Designing a nanobody against a BrnT family toxin

The surface covered by the nanobody consists of a helix, the loop that follows it, and a neighboring patch of strands with their connecting turn. It offers a mixture of charged side chains, leucines and exposed backbone. The target is a BrnT family toxin from Sphingomonadales, possibly a single domain of it.

Target sequence: MRYSYDEAKRARILQERGLDLADAERVFEGFYLSRADVKHSGEERRTITVGMLNDEVVVLVIWTPRDGERRIITMWKANEKERKRYHEQRDRSG

Starting nanobody: QVQLQESGGGLVQPGGSLRLSCAASGSVSSLNILGWYRQVPGKERELVATITPRGSELFADSARGRFTISRGNAKNTVYLQMNNLKPEDTAVYYCWSKGYYSGGPGTWGQGTQVTVSS

Here is the predicted structure of the unmutated complex.
């Protein structure tokens, strides 16, 4: 699976949030949950994926599928509600 | 709580090279992002390069291809190798550190002057 992102956006997110879009692929290496991003489904379908980054922090990755590639749009640290829902679902999957 | 100490600035001719160093100390974590910004008088600080704890590198367009960034063995030191320097690279260069996964502000060093002049 290939991953891509906007370098200027990567720099901004790193500076503002301490998160590196280049790390987004690691979220897909563990347990994750995906859903459609209904607010931003304009020209391209966007997907929100919730998962664990580096076994340290729960994040939301917003991305869109492209031919053979996941295009990473942005990434956020999960809030308390999102973290709780993620852990609850992961516990049920075991 | 994090303290940053830069070194390696100076005067160099166009086409020359300099290596900047920054040592992080105090309440520093090996999980800090380290990097460099620069500032020309009268302008805002601009990104030059960063490196994450896991080694991912990011460069501004003006630096890509001419500059390299690396971390020292202890991961609390960051280096900026600047090659093929141009007069436009003249600025005060600031070391910068930010907690990985942190939304708070980063920490700045005192800066080191780089002057590229014939």
């Amino acid at each position: 699976m290939r991953y891509s992102y906007d370098e200027a956006k990567r720099a901004r997110i790193l500076q503002e949030r301490g998160l590196d879009l280049a790390d987004a692929e690691r979220v897909f290496e563990g347990f994750y949950l995906s859903r459609a991003d209904v607010k931003h489904s304009g020209e391209e379908r966007r997907t929100i994926t919730v998962g664990m980054l580096n076994d340290e922090v729960v994040v939301l990755v917003i991305w869109t599928p492209r031919d053979g590639e996941r295009r990473i749009i942005t990434m956020w640290k999960a809030n308390e509600k999102e973290r709780k829902r993620y852990h609850e679902q992961r516990d049920r999957s075991g | 709580q994090v303290q940053l100490q830069e070194s390696g600035g100076g005067l160099v001719q166009p086409g020359g090279s300099l290596r900047l160093s920054c040592a992080a100390s105090g309440s520093v974590s090996s999980l800090n992002i380290l990097g460099w910004y620069r500032q020309v008088p009268g302008k805002e600080r601009e990104l030059v390069a960063t490196i994450t704890p896991r080694g991912s590198e990011l460069f501004a367009d003006s630096a890509r291809g001419r500059f390299t960034i690396s971390r020292g063995n202890a991961k609390n030191t960051v280096y900026l190798q600047m090659n093929n320097l141009k007069p436009e690279d003249t600025a005060v260069y600031y070391c910068w550190s930010k907690g990985y996964y942190s939304g708070g502000p980063g920490t700045w060093g005192q800066g080191t002057q780089v002057t590229v002049s014939s």

Numbering runs sequentially along each chain and follows no antibody scheme. Toxin residues are always marked "target"; all others belong to the binder. At the start, CDR1 and CDR2 lie against target R10, A11, L14 and the loop beyond, while CDR3 runs from target Q15 past G18 to the strands. Every structure and outcome here comes from comparing computed models of the complex, and none is measured. Each trial is made on the best design so far, the current lead, and is judged against it.

Trial 1. S56I, in CDR2, lowers predicted affinity. The serine only grazes target R10, D20 and A22. Isoleucine packs against target A22, and Y100 comes to rest on target G18, but the added packing brings no benefit. A likely reason is that a branched hydrocarbon is a poor neighbor for the charged arginine and aspartate. The starting design remains the current lead.

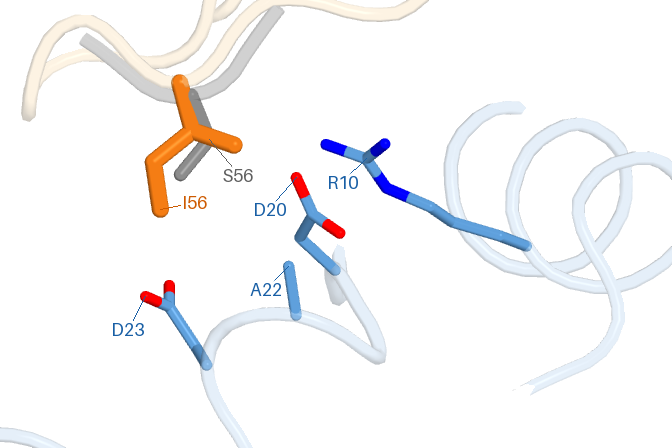
S56I is shown near target R10, D20, A22 and D23, with the old side chain in gray, the new one in orange and target residues in blue. Each close-up shows one of several predicted models, with close polar atoms joined by dashes; the text follows the consensus of the predictions, so the two can differ.

Trial 2. With S56D/Y101D, the nanobody is far less likely to bind, by the model, which cannot place it with confidence. Y101, in CDR3, normally packs on target L19, L53, E56 and V57, hydrogen bonds to target N54 and E56, and pairs its backbone with target G18. Aspartate lacks the ring needed for that packing. Both mutations also put negative charge where the target is acidic, so either could be responsible.

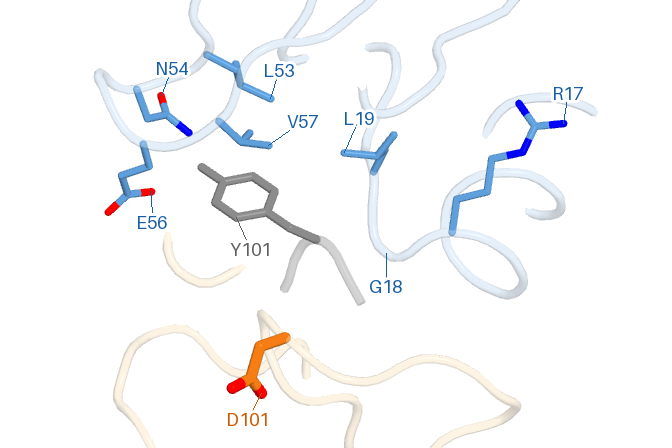
Y101D is laid onto the earlier pose, beside target G18, L19, L53, N54, E56 and V57.

Trial 3. R54G/E57Y has a strongly negative predicted effect, and no reliable complex emerges. In the current lead, these CDR2 residues reach different parts of the site: R54 packs against and hydrogen bonds to target N54, while E57 makes a backbone hydrogen bond to target R10. Glycine removes the first side chain altogether and may loosen the loop. Tyrosine could in principle keep a backbone bond, but its effect cannot be separated here.

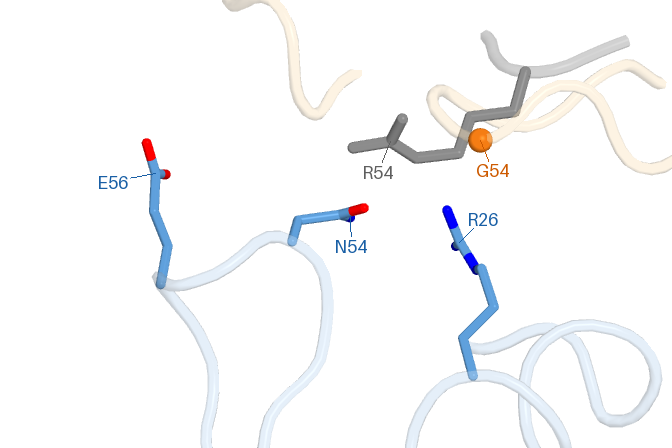
R54G is shown with target R26, N54 and E56.

Trial 4. Predicted affinity falls steeply with T52R/G103Q. T52, in CDR2, packs against target D20, and G103, in CDR3, skims target E16 and R17. Arginine might seem a natural partner for the aspartate, but it is much longer than threonine and target R10 is nearby. Crowding or repulsion is possible, though the model gives no trustworthy pose in which to check.

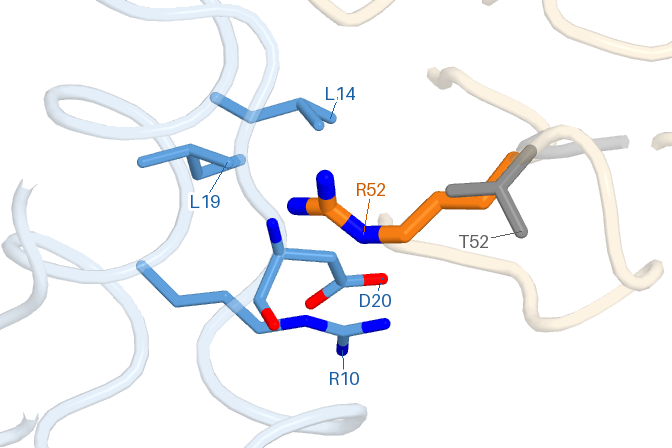
T52R is superimposed on the earlier pose, with target R10, L14, L19 and D20.

Trial 5. Y101N/G103Y makes binding much less likely, by the model, and leaves the pose uncertain. Asparagine can form hydrogen bonds, but it cannot cover target L19, L53 and V57 as the tyrosine ring does. A new tyrosine two positions along, where glycine has little contact with the target, evidently does not rescue the design.

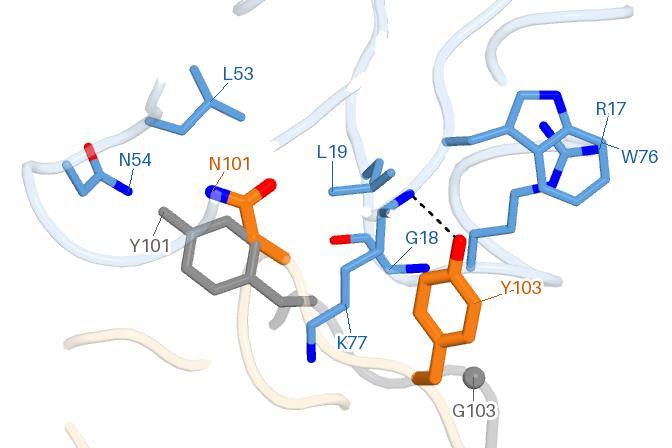
Y101N and G103Y are shown with target R17, G18, L19, L53, N54, W76 and K77.

Trial 6. For L31I/G103A, the predicted effect is negative. Neither leucine nor isoleucine at CDR1 position 31 touches the target consistently, and alanine at 103 brushes target E16 and R17 just as glycine does. Elsewhere, the framework residue Y37 loses its hydrogen bond to target Q15. The contacts at the mutated positions do not explain the decline.

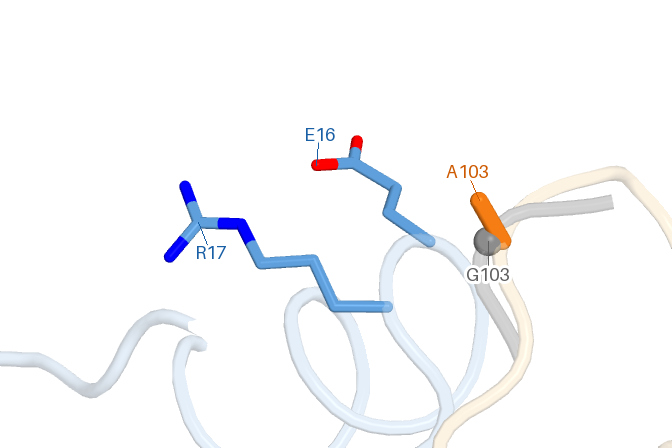
G103A is shown next to target E16 and R17.

Trial 7. Y100S, in CDR3, raises predicted affinity. The tyrosine hydrogen bonds to target D23, whereas serine only grazes target G18, and the bond from Y37 to target Q15 disappears too. The contacts therefore do not account for the gain, although a smaller residue may let the loop settle more easily. This single mutation shows that the bond to target D23 is dispensable in the model. Y100S is carried forward in the current lead.

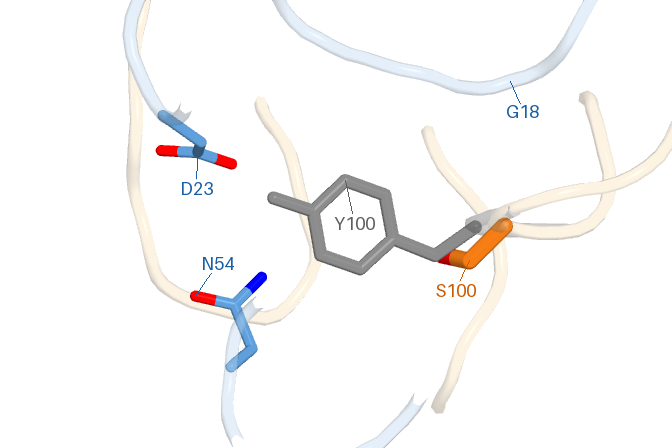
Y100S is shown with target G18, D23 and N54.

Trial 8. L58R/K98L sends predicted affinity sharply down, with no dependable pose. L58, in CDR2, rests on target R10 and A11, so arginine there would bring like charges together. K98, in CDR3, lies across target Q15 and G18 and hydrogen bonds to the backbone of target Q15. Leucine has neither the reach of lysine nor its amino group. Each mutation plausibly weakens the hold on the helix.

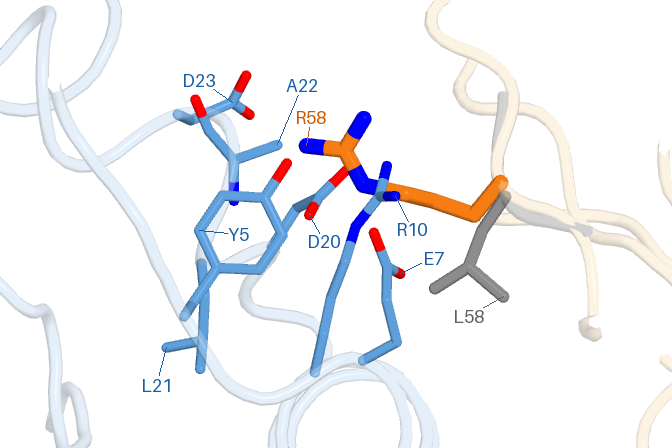
L58R is placed on the earlier pose, among target Y5, E7, R10, D20, L21, A22 and D23.

Trial 9. The R54S/Y101R variant is less likely to bind, by the model. Serine keeps the hydrogen bond to target N54 and removes a positive charge from beside target R26, but gives up packing. R101 forms a salt bridge with target E56 in place of the tyrosine's broad contacts. L31 now touches target N54 and E56, and T52 bonds to target D23, yet hydrogen bonds are lost from S56 to target D20, from K98 to target Q15 and from S102 to target R17. The new contacts seem not to repay these losses.

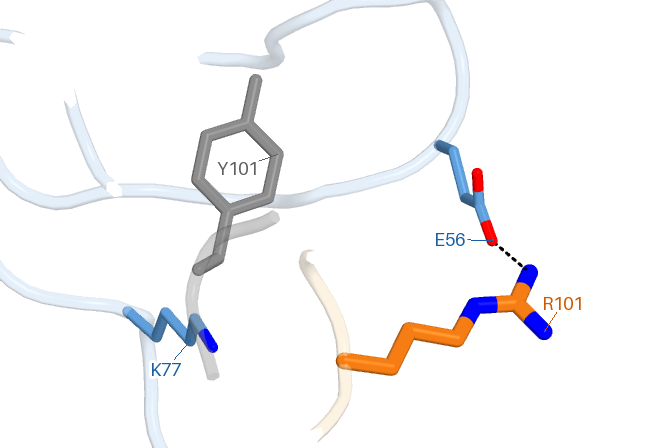
Y101R is shown with target E56 and K77, the old binder being laid onto the new pose.

Trial 10. Y101W/G103L causes a large fall in predicted affinity. Tryptophan preserves the backbone bond with target G18 and the packing on target L19, E56 and V57. However, it misses target L53 and loses the hydrogen bonds to target N54 and E56. L103 gains packing on target R17. An aromatic ring alone may be insufficient at 101, although the leucine could share the blame.

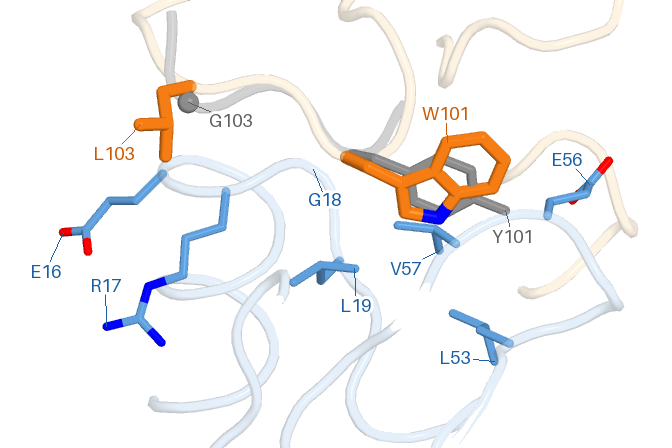
Y101W and G103L are shown against target E16, R17, G18, L19, L53, E56 and V57.

Trial 11. The predicted effect of S56R/S102Y is strongly negative, and the model settles on no convincing complex. In the current lead, S56 hydrogen bonds to target D20, and S102, in CDR3, pairs its backbone with target R17 and G18. Both small residues become large ones. Arginine may crowd target R10, while tyrosine may keep the two backbones from approaching closely.

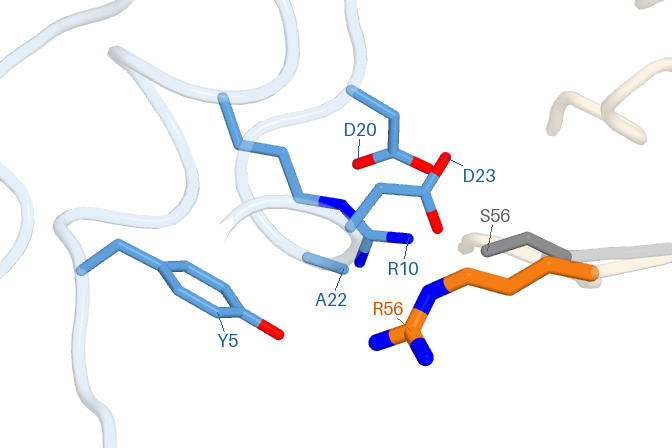
S56R is overlaid on the earlier pose, near target Y5, R10, D20, A22 and D23.

Trial 12. K98D/S102T leaves the nanobody far less likely to bind, by the model, and without a credible pose. Aspartate is too short to copy the lysine's packing and cannot donate its hydrogen bond. Its negative charge may also be unwelcome at the end of the helix, where backbone oxygens point outward. Threonine adds only a methyl group at 102, but it does so beside the paired backbones, and its separate effect is unknown.

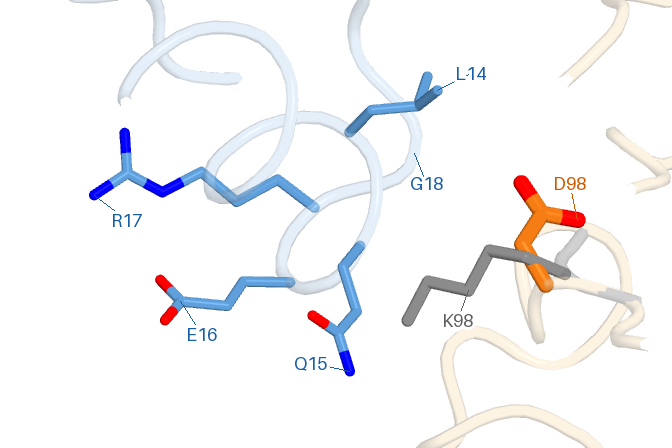
K98D is set into the earlier pose, alongside target L14, Q15, E16, R17 and G18.

Trial 13. With I33H/Y101H, predicted affinity drops a long way, and the nanobody shifts on the target. I33, in CDR1, packs on target L14 and G18, whereas H33 packs on target D20 and bonds to target D23. H101 has only glancing contact with target G18, E56 and K77. T50 leaves target L14, and R54 trades target N54 for salt bridges with target E25 and E29. These polar contacts appear to be poor compensation for the lost hydrophobic packing.

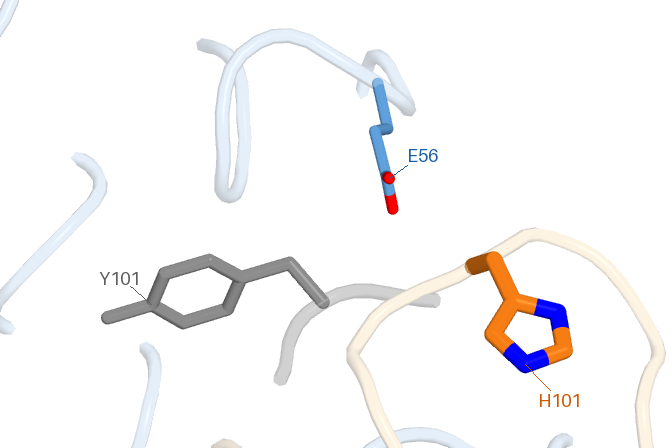
Y101H is shown near target E56, with the old binder laid onto the new pose.

Trial 14. L31R/P53H has a positive predicted effect. Neither L31 in CDR1 nor P53 in CDR2 makes a lasting contact with the target. After mutation, R31 forms a salt bridge with target E56, and H53 hydrogen bonds to the same glutamate. Unlike Y101R in trial 9, this pair engages the acid while leaving the tyrosine in place, which probably explains the benefit. The share of each mutation is unknown, and both enter the current lead.

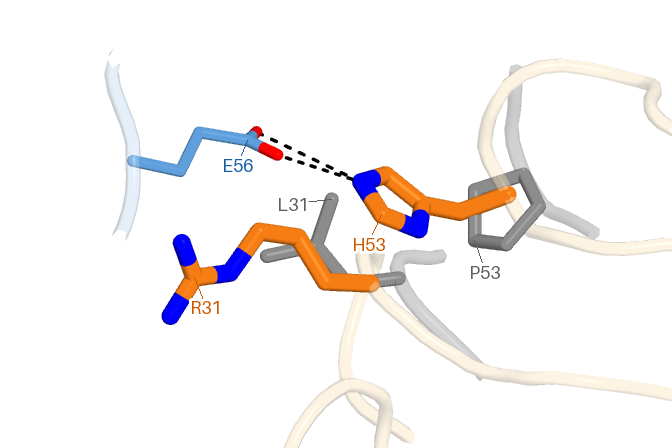
L31R and P53H are shown with target E56.

Trial 15. L58W/S102Y greatly reduces predicted affinity, and the pose becomes unreliable. Tryptophan keeps position 58 hydrophobic but may be too large for the leucine's place on target R10 and A11. Tyrosine at 102 again adds bulk where the backbone meets target R17 and G18. It has now accompanied two large losses, though never as the only mutation.

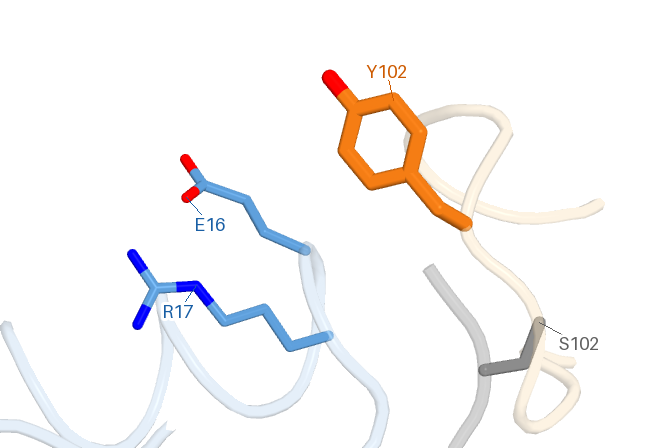
S102Y is laid onto the earlier pose, beside target E16 and R17.

Trial 16. By the model, I33M/Y101K is much less likely to bind and has no well-defined pose. Methionine replaces the compact isoleucine on target L14 and G18 with a more flexible chain. Lysine could pair with target E56, but it lacks the flat surface of Y101, which in the current lead also makes a backbone hydrogen bond to target K77. As with arginine, positive charge seems an inadequate substitute for the ring.

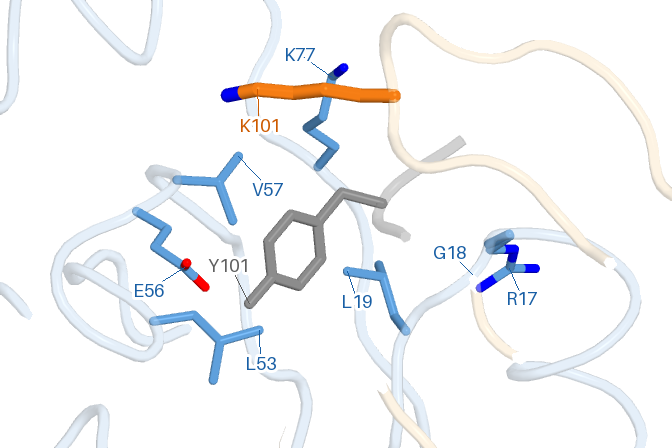
Y101K is superimposed on the earlier pose, with target G18, L19, L53, E56, V57 and K77.

Trial 17. Predicted affinity rises with G99R/G103N, both in CDR3. Like the glycines they replace, R99 only grazes target G18, and N103 only grazes target E16 and R17. The differences lie next door: G104 gains a backbone-to-backbone hydrogen bond with target E16, while K98 loses its bond to the backbone of target Q15. Replacing the flexible glycines may favor a loop shape that extends the backbone pairing. Both mutations join the current lead.

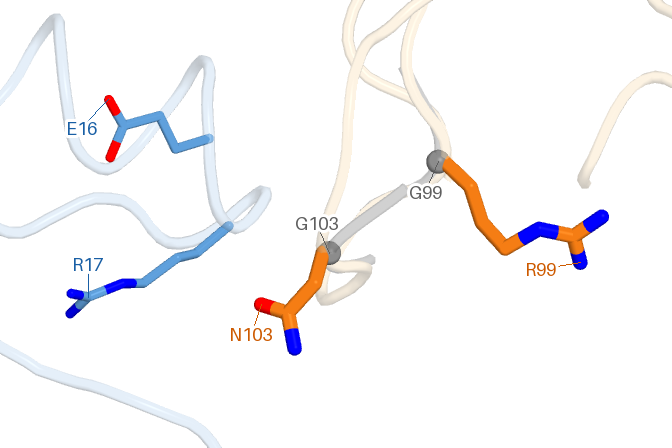
G103N and G99R are shown with target E16 and R17.

Trial 18. H53F/K98F has a large negative predicted effect, and the model no longer places the nanobody reliably. Phenylalanine cannot reproduce the hydrogen bond from H53 to target E56. At 98, a rigid ring replaces a slender chain lying along target Q15, R17 and G18. Since the current lead already lacks the lysine's hydrogen bond, any harm at that position more likely reflects shape or charge.

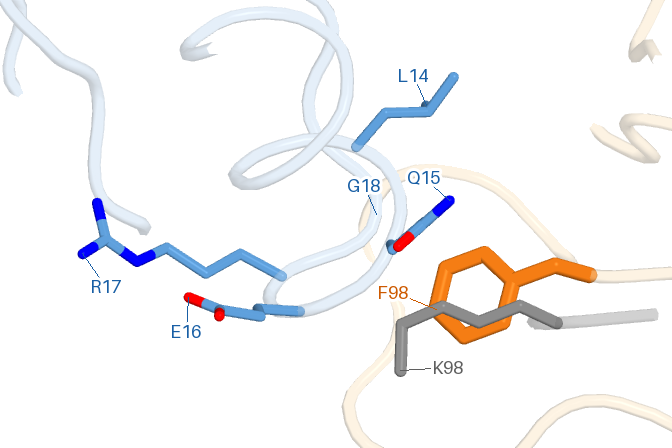
K98F is shown with target L14, Q15, E16, R17 and G18.

Trial 19. R54D/G104L lowers predicted affinity substantially. D54 keeps a hydrogen bond to target N54 and gains a salt bridge with target R26, but sits close to the like charge of target D23. L104 loses the glycine's backbone bond with target E16. K98 regains its bond to target Q15 and packs on target E16, but S56 loses a bond to target R10, Y101 leaves target L53, and S102 unpairs from target G18. The weakened CDR3 pairing probably contributes to the fall.

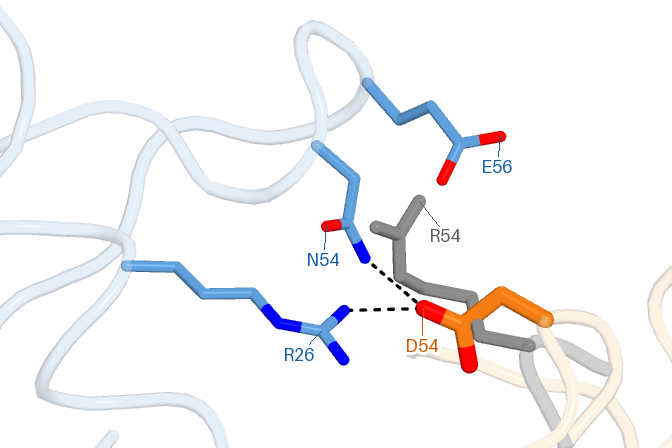
R54D is shown with target R26, N54 and E56.

The best design overall is the one from trial 17, carrying L31R/P53H/G99R/Y100S/G103N. It is predicted to bind far better than the starting nanobody, and its interface is modeled with confidence.

Final sequence: QVQLQESGGGLVQPGGSLRLSCAASGSVSSRNILGWYRQVPGKERELVATITHRGSELFADSARGRFTISRGNAKNTVYLQMNNLKPEDTAVYYCWSKRSYSNGPGTWGQGTQVTVSS

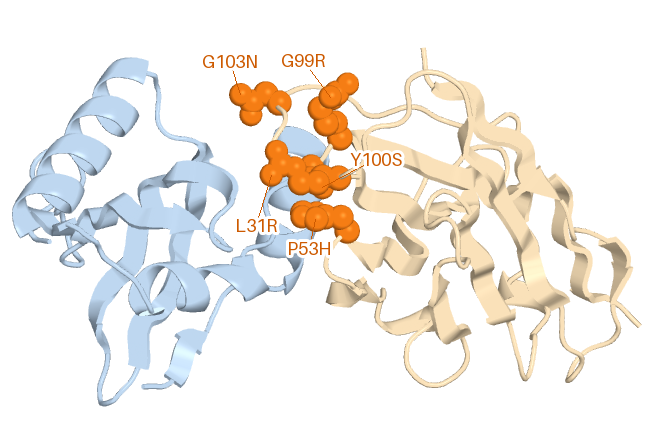
The whole final complex is shown with the target in pale blue, the binder in pale orange and the side chains that differ from the start as orange spheres.

The predictions favor a binder that lays its CDR3 backbone along target E16, R17 and G18, using Y101, a small S102 and G104. Tyrosine suits position 101 because it combines packing on target L19, L53 and V57 with hydrogen bonds to target N54 and E56. Every variant that replaces it fares worse, although each carries a second mutation. Further partners for target E56 are favored at otherwise idle positions, as with R31 and H53. Serine is preferred to tyrosine at 100, and R99 with N103 is favored as a pair.

On the helix, the favored design keeps moderately sized side chains, with I33 and T50 on target L14 and L58 on target R10 and A11. Y37, W96 and the long, slender K98 pack against target Q15. A small polar residue at 56 bonds to target R10 and D20, and R54 holds target N54.

The predictions argue against a hydrophobic residue at 56 and, less certainly because the mutations come in pairs, against bulk at 52, 58, 102 or 104 and against replacing I33 or K98. They also discourage gaining a salt bridge at the expense of established packing or backbone hydrogen bonds.